# Mutational analysis of a minibinder against a bacterial Aha1-like protein

The target is a bacterial protein annotated as containing an Activator of Hsp90 ATPase homologue 1/2-like C-terminal domain.

Target sequence: MNQNNEANKIATQVGECEIVITRVFDTPRDLVFDAWTKEENLSKWWGPLGFTMTSEKFDLKPGGTWQFIMHGPDGVDFPNTNVFVEVVQLERIVFKHTVFPHFLATAIFEDLDGKTKLTYRTVFEETTAVFDKVKTYAVPGAEQTMDRLEEHLASMSSQ

Starting sequence of the 80-residue helical minibinder: SEEEKKKGKKEKKELIEKLEELEDRVEEKKKNGDPRADLLLKDVKDFKKMVKKVENPKNFMKVLPVIRQIYRALKELVDQ

Computed backbone of the complex, before any changes:
Amino acid sequence: MNQNNEANKIATQVGECEIVITRVFDTPRDLVFDAWTKEENLSKWWGPLGFTMTSEKFDLKPGGTWQFIMHGPDGVDFPNTNVFVEVVQLERIVFKHTVFPHFLATAIFEDLDGKTKLTYRTVFEETTAVFDKVKTYAVPGAEQTMDRLEEHLASMSSQ
Amino acid sequence: SEEEKKKGKKEKKELIEKLEELEDRVEEKKKNGDPRADLLLKDVKDFKKMVKKVENPKNFMKVLPVIRQIYRALKELVDQ
């Protein structure tokens, strides 16, 4: 096994007020896209390690609202709201996180010989100083969320 | 334990007092014409509401590290 192959499958880049995560999944693009666009699938993987999620509203269209609660590992609830900006079938989902911290998220799905390259970019609508504080929890949270997506996709293929 | 309950109640009260202080600072920014003030006030009030909803002191202690990280980020936003 080659360390370069593992590094190319998983990349996290932290720029000025942005986080970019790239993952390659051994799952066809339509199944990865379904994991992002079907409420029952999202509830299985969305969130940092130890969190569960319940959706209160999921209106998957431009201007549509996704209201959900992240249930923390000790029973503390974190209400959240996203507003979808763009939904392009099998290609791209764009949404705004409208509670603090405020960000624009873009998920890009690319076919890679029957696998999927996902690029997940979050651009924070905060100053550099605020982002420097936010990234201390947002970077590991986003990485854990993508790890859970990988585990979810793997569980689907074993069935 | 009773020690965890007492600490959880104290930590929650102290955090709410800090958030009320941030809220007061945002109100002063609004009085001084800061164009960010309405959004800042919403962010501080939303977070204070979330903190107040954590009624079990033992649960509060378990999430306190994450809540402190969020508070520090929010305080930095207000400090600018």
């Amino acid at each position: 096994m080659n360390q370069n192959n593992e590094a190319n499958k998983i990349a996290t880049q932290v720029g000025e007020c942005e986080i970019v995560i790239t993952r390659v999944f051994d799952t066809p693009r339509d199944l990865v896209f379904d994991a992002w666009t079907k409420e029952e699938n999202l509830s299985k993987w969305w969130g940092p390690l130890g969190f569960t999620m319940t959706s209160e509203k999921f209106d998957l269209k431009p201007g549509g609202t996704w209201q959900f609660i992240m249930h923390g590992p000790d029973g503390v609830d974190f209400p959240n709201t996203n507003v979808f900006v763009e939904v392009v079938q099998l290609e791209r989902i764009v949404f705004k996180h409208t509670v603090f911290p405020h960000f624009l998220a873009t998920a890009i799905f690319e076919d890679l010989d029957g696998k999927t390259k996902l690029t997940y970019r979050t651009v924070f609508e905060e100053t550099t100083a605020v982002f420097d504080k936010v990234k201390t929890y947002a970077v590991p949270g986003a990485e854990q969320t993508m790890d859970r997506l990988e585990e979810h996709l793997a569980s689907m293929s074993s069935q | 334990s009773e020690e965890e309950k007492k600490k959880g109640k104290k930590e929650k009260k102290e955090l709410i007092e800090k958030l009320e202080e941030l809220e007061d600072r945002v109100e002063e920014k609004k009085k001084n014409g800061d164009p960010r003030a309405d959004l800042l006030l919403k962010d501080v009030k939303d977070f204070k509401k979330m903190v107040k909803k954590v009624e079990n002191p033992k649960n509060f202690m378990k999430v306190l590290p994450v809540i402190r990280q969020i508070y520090r980020a929010l305080k930095e936003l207000v400090d600018q």

The site on the target comprises a strand (Gly75 to Pro79), a helical face (Ala129, Val130, Lys133, Val134, Thr136 and Tyr137) and loop residues (Asp74, Thr98, Val99, Phe100, His102, Glu126 and Thr127).

All structures are computational predictions, and all outcomes are calculated from their interfaces rather than measured. Each variant is compared with the template, the best design up to that point.

## Ile70Phe/Glu76Met

Ile70Phe/Glu76Met, in binder helix 3, comes out behind the starting design in the prediction. The pair enlarges a hydrophobic side chain and removes a negative charge. Neither design can be placed reliably on the target, so contacts cannot explain the result.

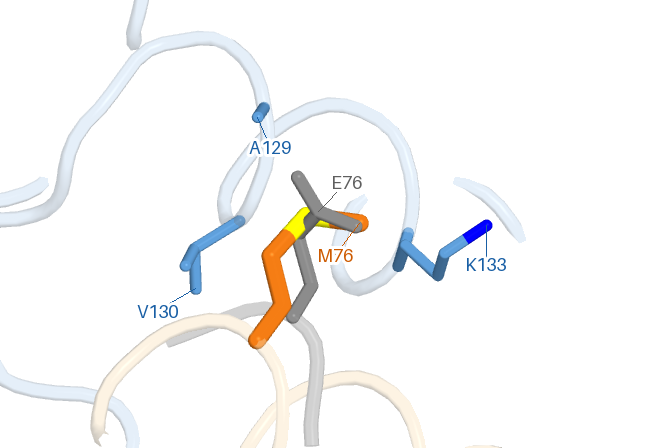
Glu76Met near target Ala129, Val130 and Lys133, with the old side chain gray, the new one orange and target residues blue. Only one of the repeated predictions is pictured each time, with dashes for its possible hydrogen bonds; the text goes by what most predictions agree on, which may be fewer bonds.

## Gln69Met

Gln69Met is disfavored by the calculation. A polar amide in helix 3 gives way to a nonpolar thioether, and the binding mode is uncertain with either.

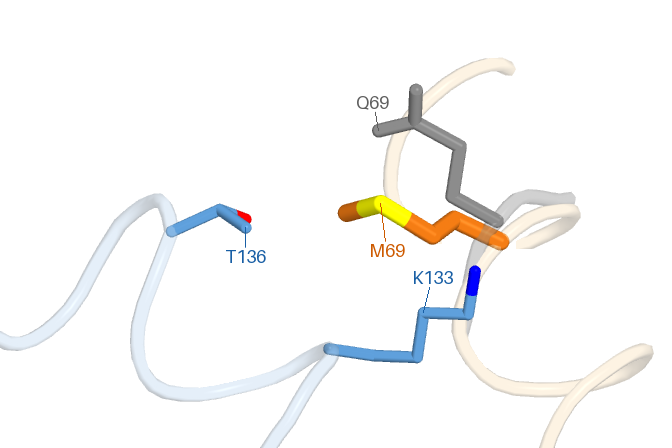
Gln69Met with target Lys133 and Thr136, the template superposed on the variant's pose.

## Asn59His

The Asn59His variant is a poorer predicted binder. It replaces a small amide in helix 3 with an imidazole ring, but no dependable model of the complex shows why this matters.

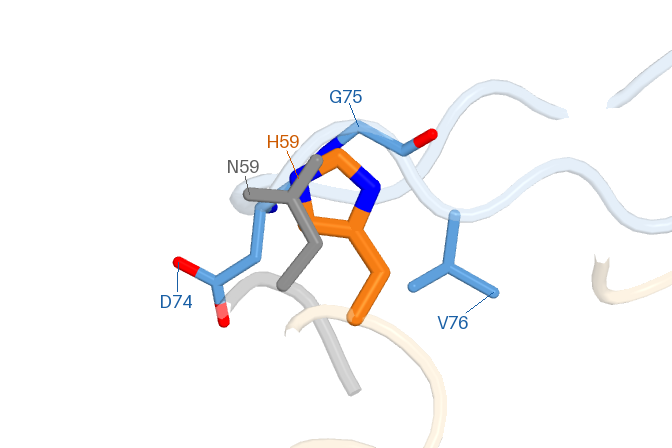
Asn59His with target Asp74, Gly75 and Val76.

## Asn59Ser/Leu74Tyr

Together, Asn59Ser/Leu74Tyr are predicted to be deleterious. One helix 3 side chain shortens while the other becomes aromatic. The docking is unresolved, and neither mutation can be singled out.

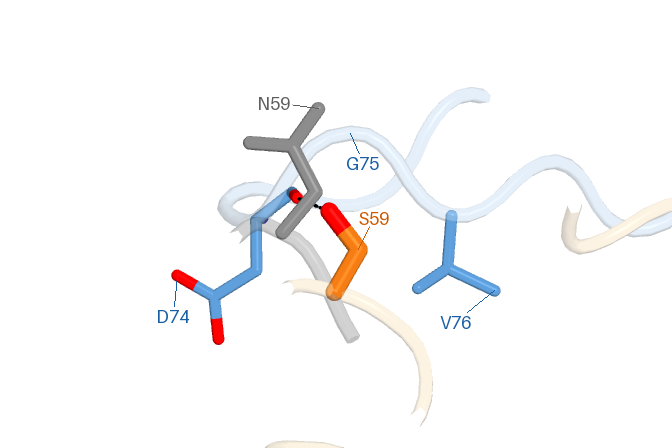
Asn59Ser with target Asp74, Gly75 and Val76.

## Gln69Asn

Gln69Asn is predicted to be roughly neutral and is not retained. It keeps the amide on a shorter side chain and leaves the binder's placement in doubt.

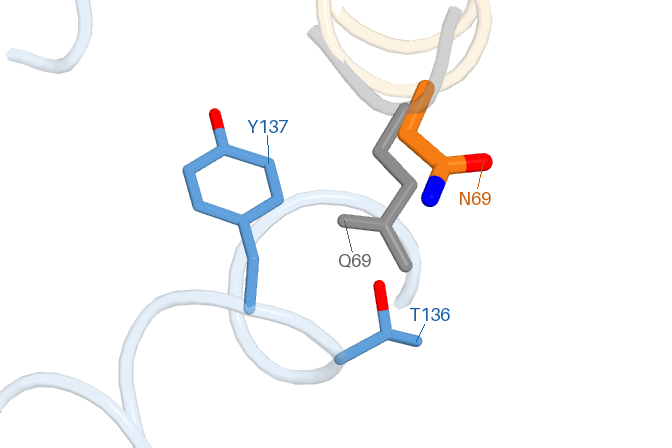
Gln69Asn with target Thr136 and Tyr137.

## Asp43Glu

The calculation disfavors Asp43Glu. This helix 2 mutation preserves the charge and adds a methylene, with no trustworthy interface to account for the loss.

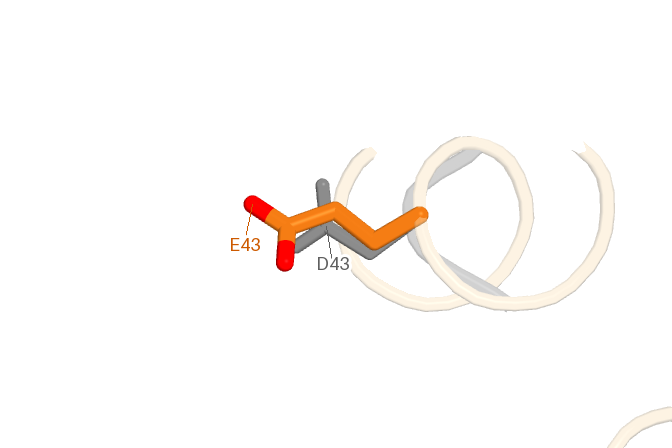
Asp43Glu, the template superposed on the variant's pose, with no target residue close enough to draw.

## Ala73Tyr

With Ala73Tyr, the design falls behind in the prediction. A methyl group in helix 3 becomes a bulky phenol, though the geometry is too uncertain to establish a clash.

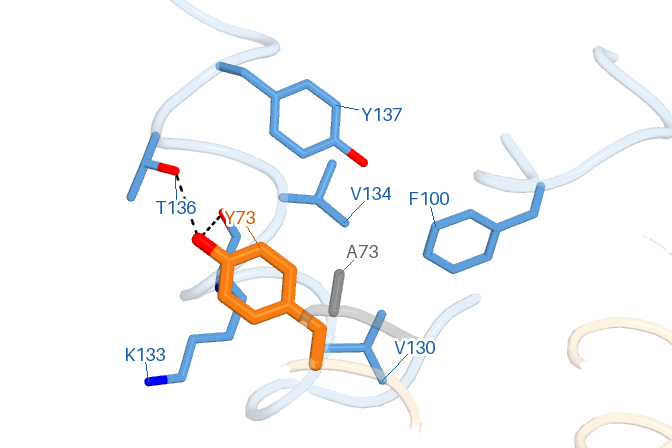
Ala73Tyr with target Phe100, Val130, Lys133, Val134, Thr136 and Tyr137.

## Leu77Ile

Leu77Ile gives a poorer predicted binder. Branching next to the backbone generally suits helices less well and might matter in helix 3, but there are no reliable contacts to compare.

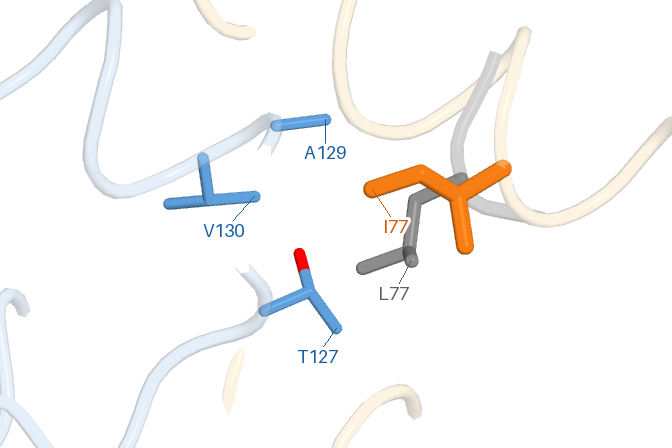
Leu77Ile with target Thr127, Ala129 and Val130, the template superposed on the variant's pose.

## Val63Tyr/Gln69Phe

Val63Tyr/Gln69Phe is disfavored by the calculation. Adding these aromatic rings to helix 3 does not settle the binder's orientation, and their separate effects are unknown.

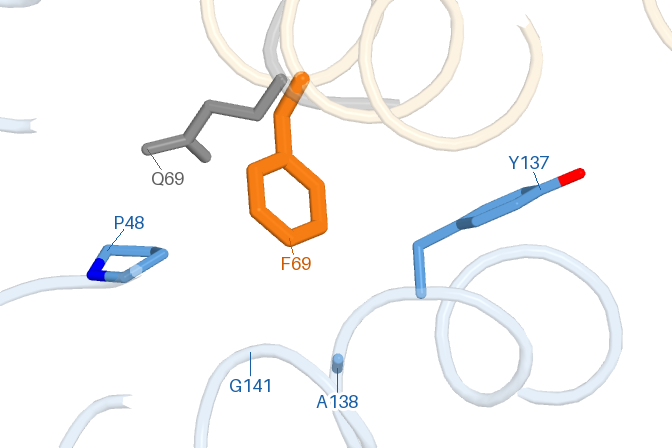
Gln69Phe with target Pro48, Tyr137, Ala138 and Gly141, the template superposed on the variant's pose.

## Lys42Phe

Lys42Phe is predicted to be deleterious, so the starting design remains the template. The mutation trades a positive charge in helix 2 for an aromatic ring without yielding an interpretable complex.

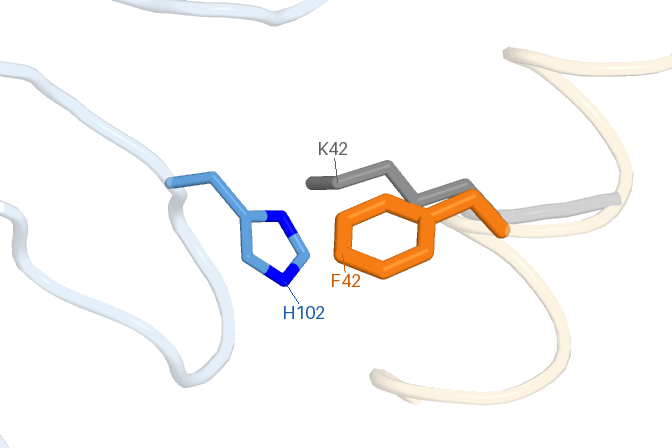
Lys42Phe with target His102, the template superposed on the variant's pose.

## Met50Ile

Met50Ile comes out far ahead in the prediction and becomes the template. The binder now docks confidently, with Ile50 in helix 2 resting against Phe78 and Pro79 of the target strand. Methionine is also hydrophobic, so the gain probably reflects shape: the shorter, branched isoleucine may fit these rings more snugly and lose less freedom on burial.

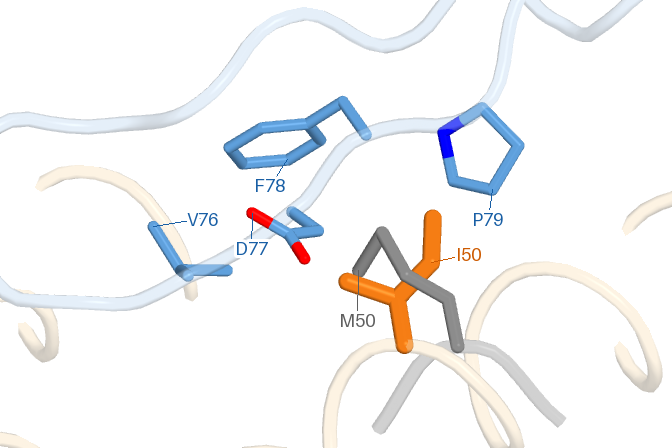
Met50Ile with target Val76, Asp77, Phe78 and Pro79.

## Ile50Arg

Ile50Arg is a far poorer predicted binder, and Ile50 stays. Whereas isoleucine sits against target Phe78 and Pro79, arginine leaves the complex ill defined. A long, charged side chain presumably suits this nonpolar patch poorly.

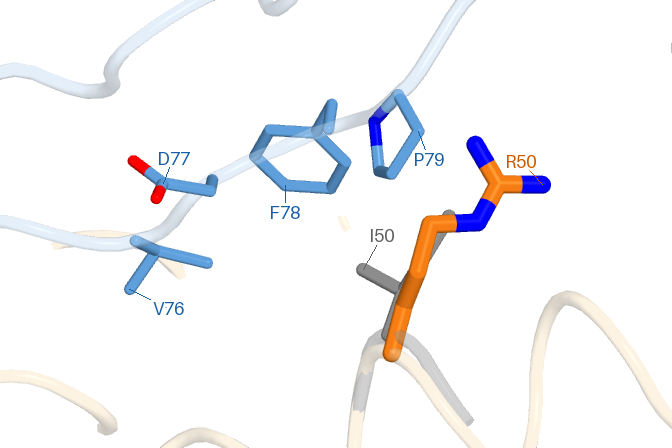
Ile50Arg with target Val76, Asp77, Phe78 and Pro79.

## Asp43Ile/Ile70Met

The calculation strongly disfavors Asp43Ile/Ile70Met. In the template, Asp43 contacts target Phe100 and hydrogen-bonds to target His102, while Ile70 lies against target Phe78 and Tyr137. The variant has no dependable binding mode. Isoleucine cannot supply a side-chain hydrogen bond, and flexible methionine may fit the aromatic rings less well, so either mutation or both could be responsible.

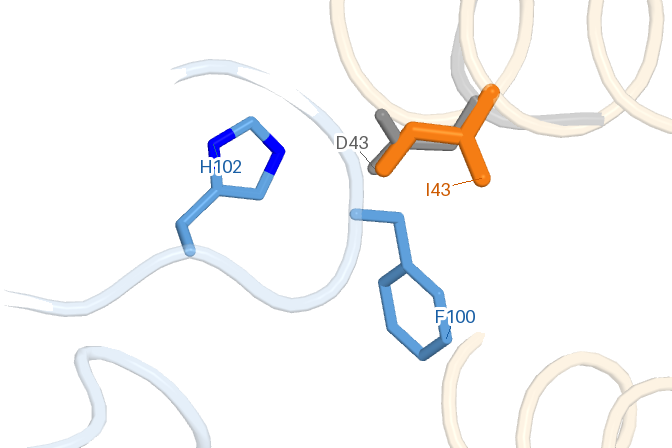
Asp43Ile with target Phe100 and His102, the variant superposed on the template's pose.

## Gln69Met in the Ile50 template

On this template, Gln69Met comes out behind in the prediction. Both side chains touch target Tyr137, and binder Asp43 gains packing against target His102, so the contacts do not explain the loss. Since asparagine was tolerated in the starting design and methionine is disfavored in both backgrounds, position 69 may prefer a polar amide.

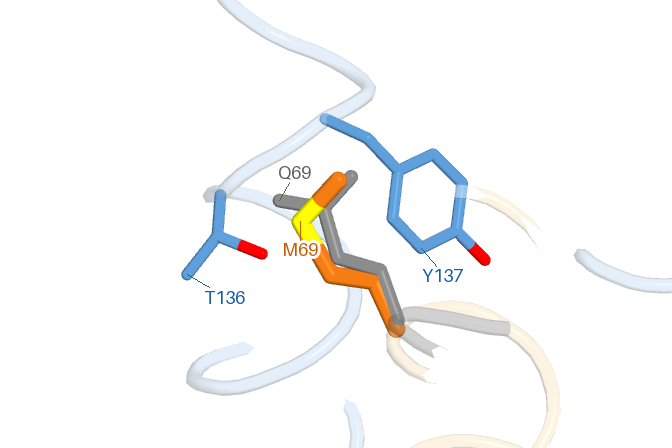
Gln69Met with target Thr136 and Tyr137.

## Arg72Asp

Arg72Asp is predicted to be beneficial and is carried forward. Both the old and new helix 3 residues only graze target Lys133, so direct packing offers no explanation. Replacing a positive charge with a negative one near that lysine may improve longer-range electrostatics.

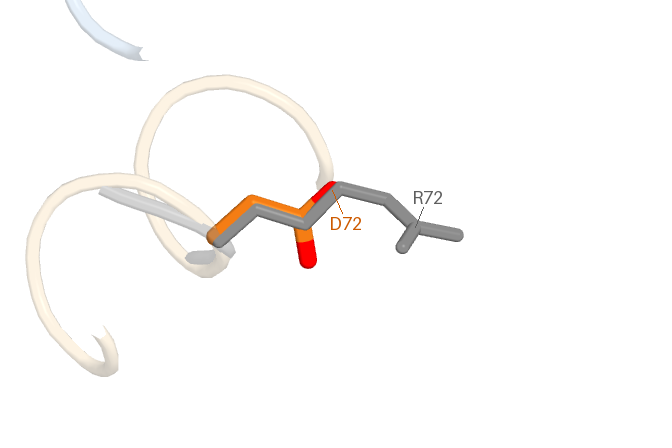
Arg72Asp, with no target residue close enough to draw.

## Ile67Phe/Leu77His

Ile67Phe/Leu77His, in helix 3, yields a better predicted binder and becomes the template. Phe67 keeps the contact that isoleucine makes with target Phe78 and also reaches target Val76. His77 retains leucine's contacts with target Phe100 and Val130 and adds target Glu126. Elsewhere, binder Leu39 loses contact with target His102.

The phenyl ring plausibly covers more of the nonpolar strand, while histidine may suit the boundary between hydrophobic and acidic surface. Neither mutation is tested alone, so the credit belongs to the pair.

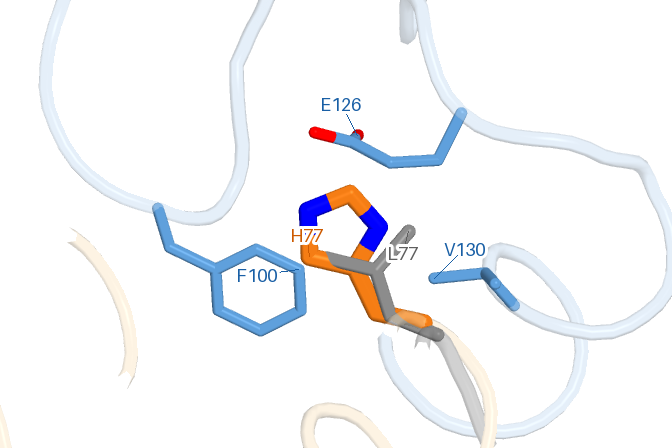
Leu77His with target Phe100, Glu126 and Val130.

## Ala73Gly

Ala73Gly is disfavored by the calculation and is not retained. Alanine nestles against target Phe100, Lys133 and Val134, whereas glycine only brushes Phe100, Val130 and Lys133. Removing the methyl group probably leaves a gap and may loosen helix 3. Tyrosine also fares worse here in the starting design, suggesting a space suited to a small side chain.

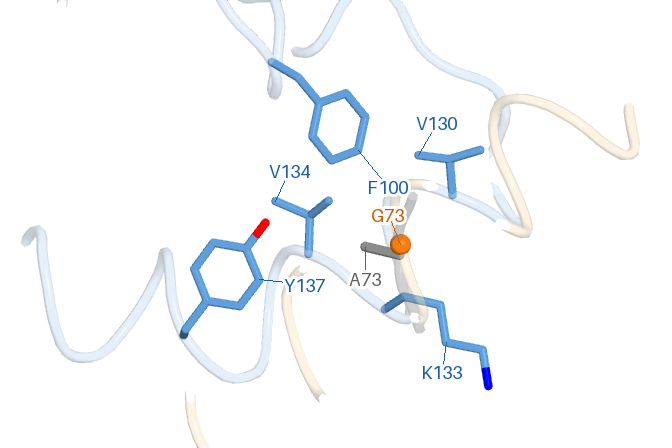
Ala73Gly with target Phe100, Val130, Lys133, Val134 and Tyr137.

## Final design: Met50Ile/Ile67Phe/Arg72Asp/Leu77His

The best design of the series is a far better predicted binder than the starting design, and its interface is modelled with confidence.

Final sequence: SEEEKKKGKKEKKELIEKLEELEDRVEEKKKNGDPRADLLLKDVKDFKKIVKKVENPKNFMKVLPVFRQIYDALKEHVDQ

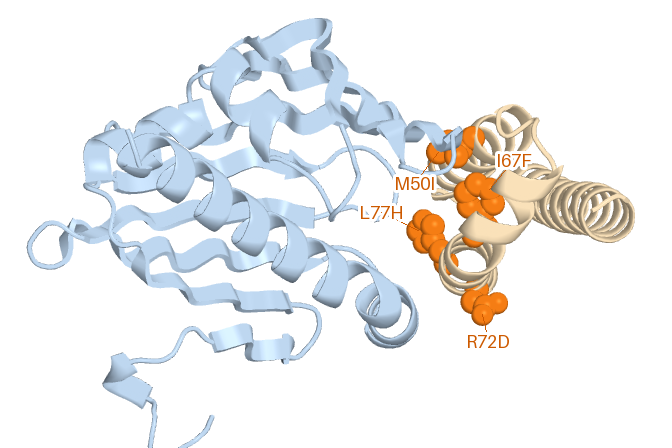
The final complex, with the target pale blue, the binder pale orange and side chains that differ from the start as orange spheres.

## What this target wants from a binder

The predictions favor well-fitted hydrophobic cover for the target strand and nearby aromatic residues. The clearest preference is for a compact, branched isoleucine at binder position 50, against target Phe78 and Pro79. Binder Val54, Val63 and Phe67 cover target Val76, Phe67 also meets Phe78, and binder Ile70 bridges target Phe78 and Tyr137. Around target Phe100, the favored design places a small Ala73 alongside Leu74 and His77, although His77 and Phe67 are supported only jointly.

Polar residues complete the modelled interface. Binder Asp43 hydrogen-bonds to target His102, Asn59 to the backbone of target Asp74, Gln69 to target Thr136, and Gln80 to target Thr127. At binder position 72, near target Lys133, aspartate is favored over arginine.

The calculations argue against methionine or arginine at binder position 50, glycine at 73, methionine at 69, and the Asp43Ile/Ile70Met pair. They also disfavor Ala73Tyr, Asp43Glu, Asn59His, Leu77Ile and Lys42Phe, though only in a background whose docking is uncertain. Overall, the predictions favor side chains matched to the local shape and polarity of the site over a general increase in bulk or hydrophobicity.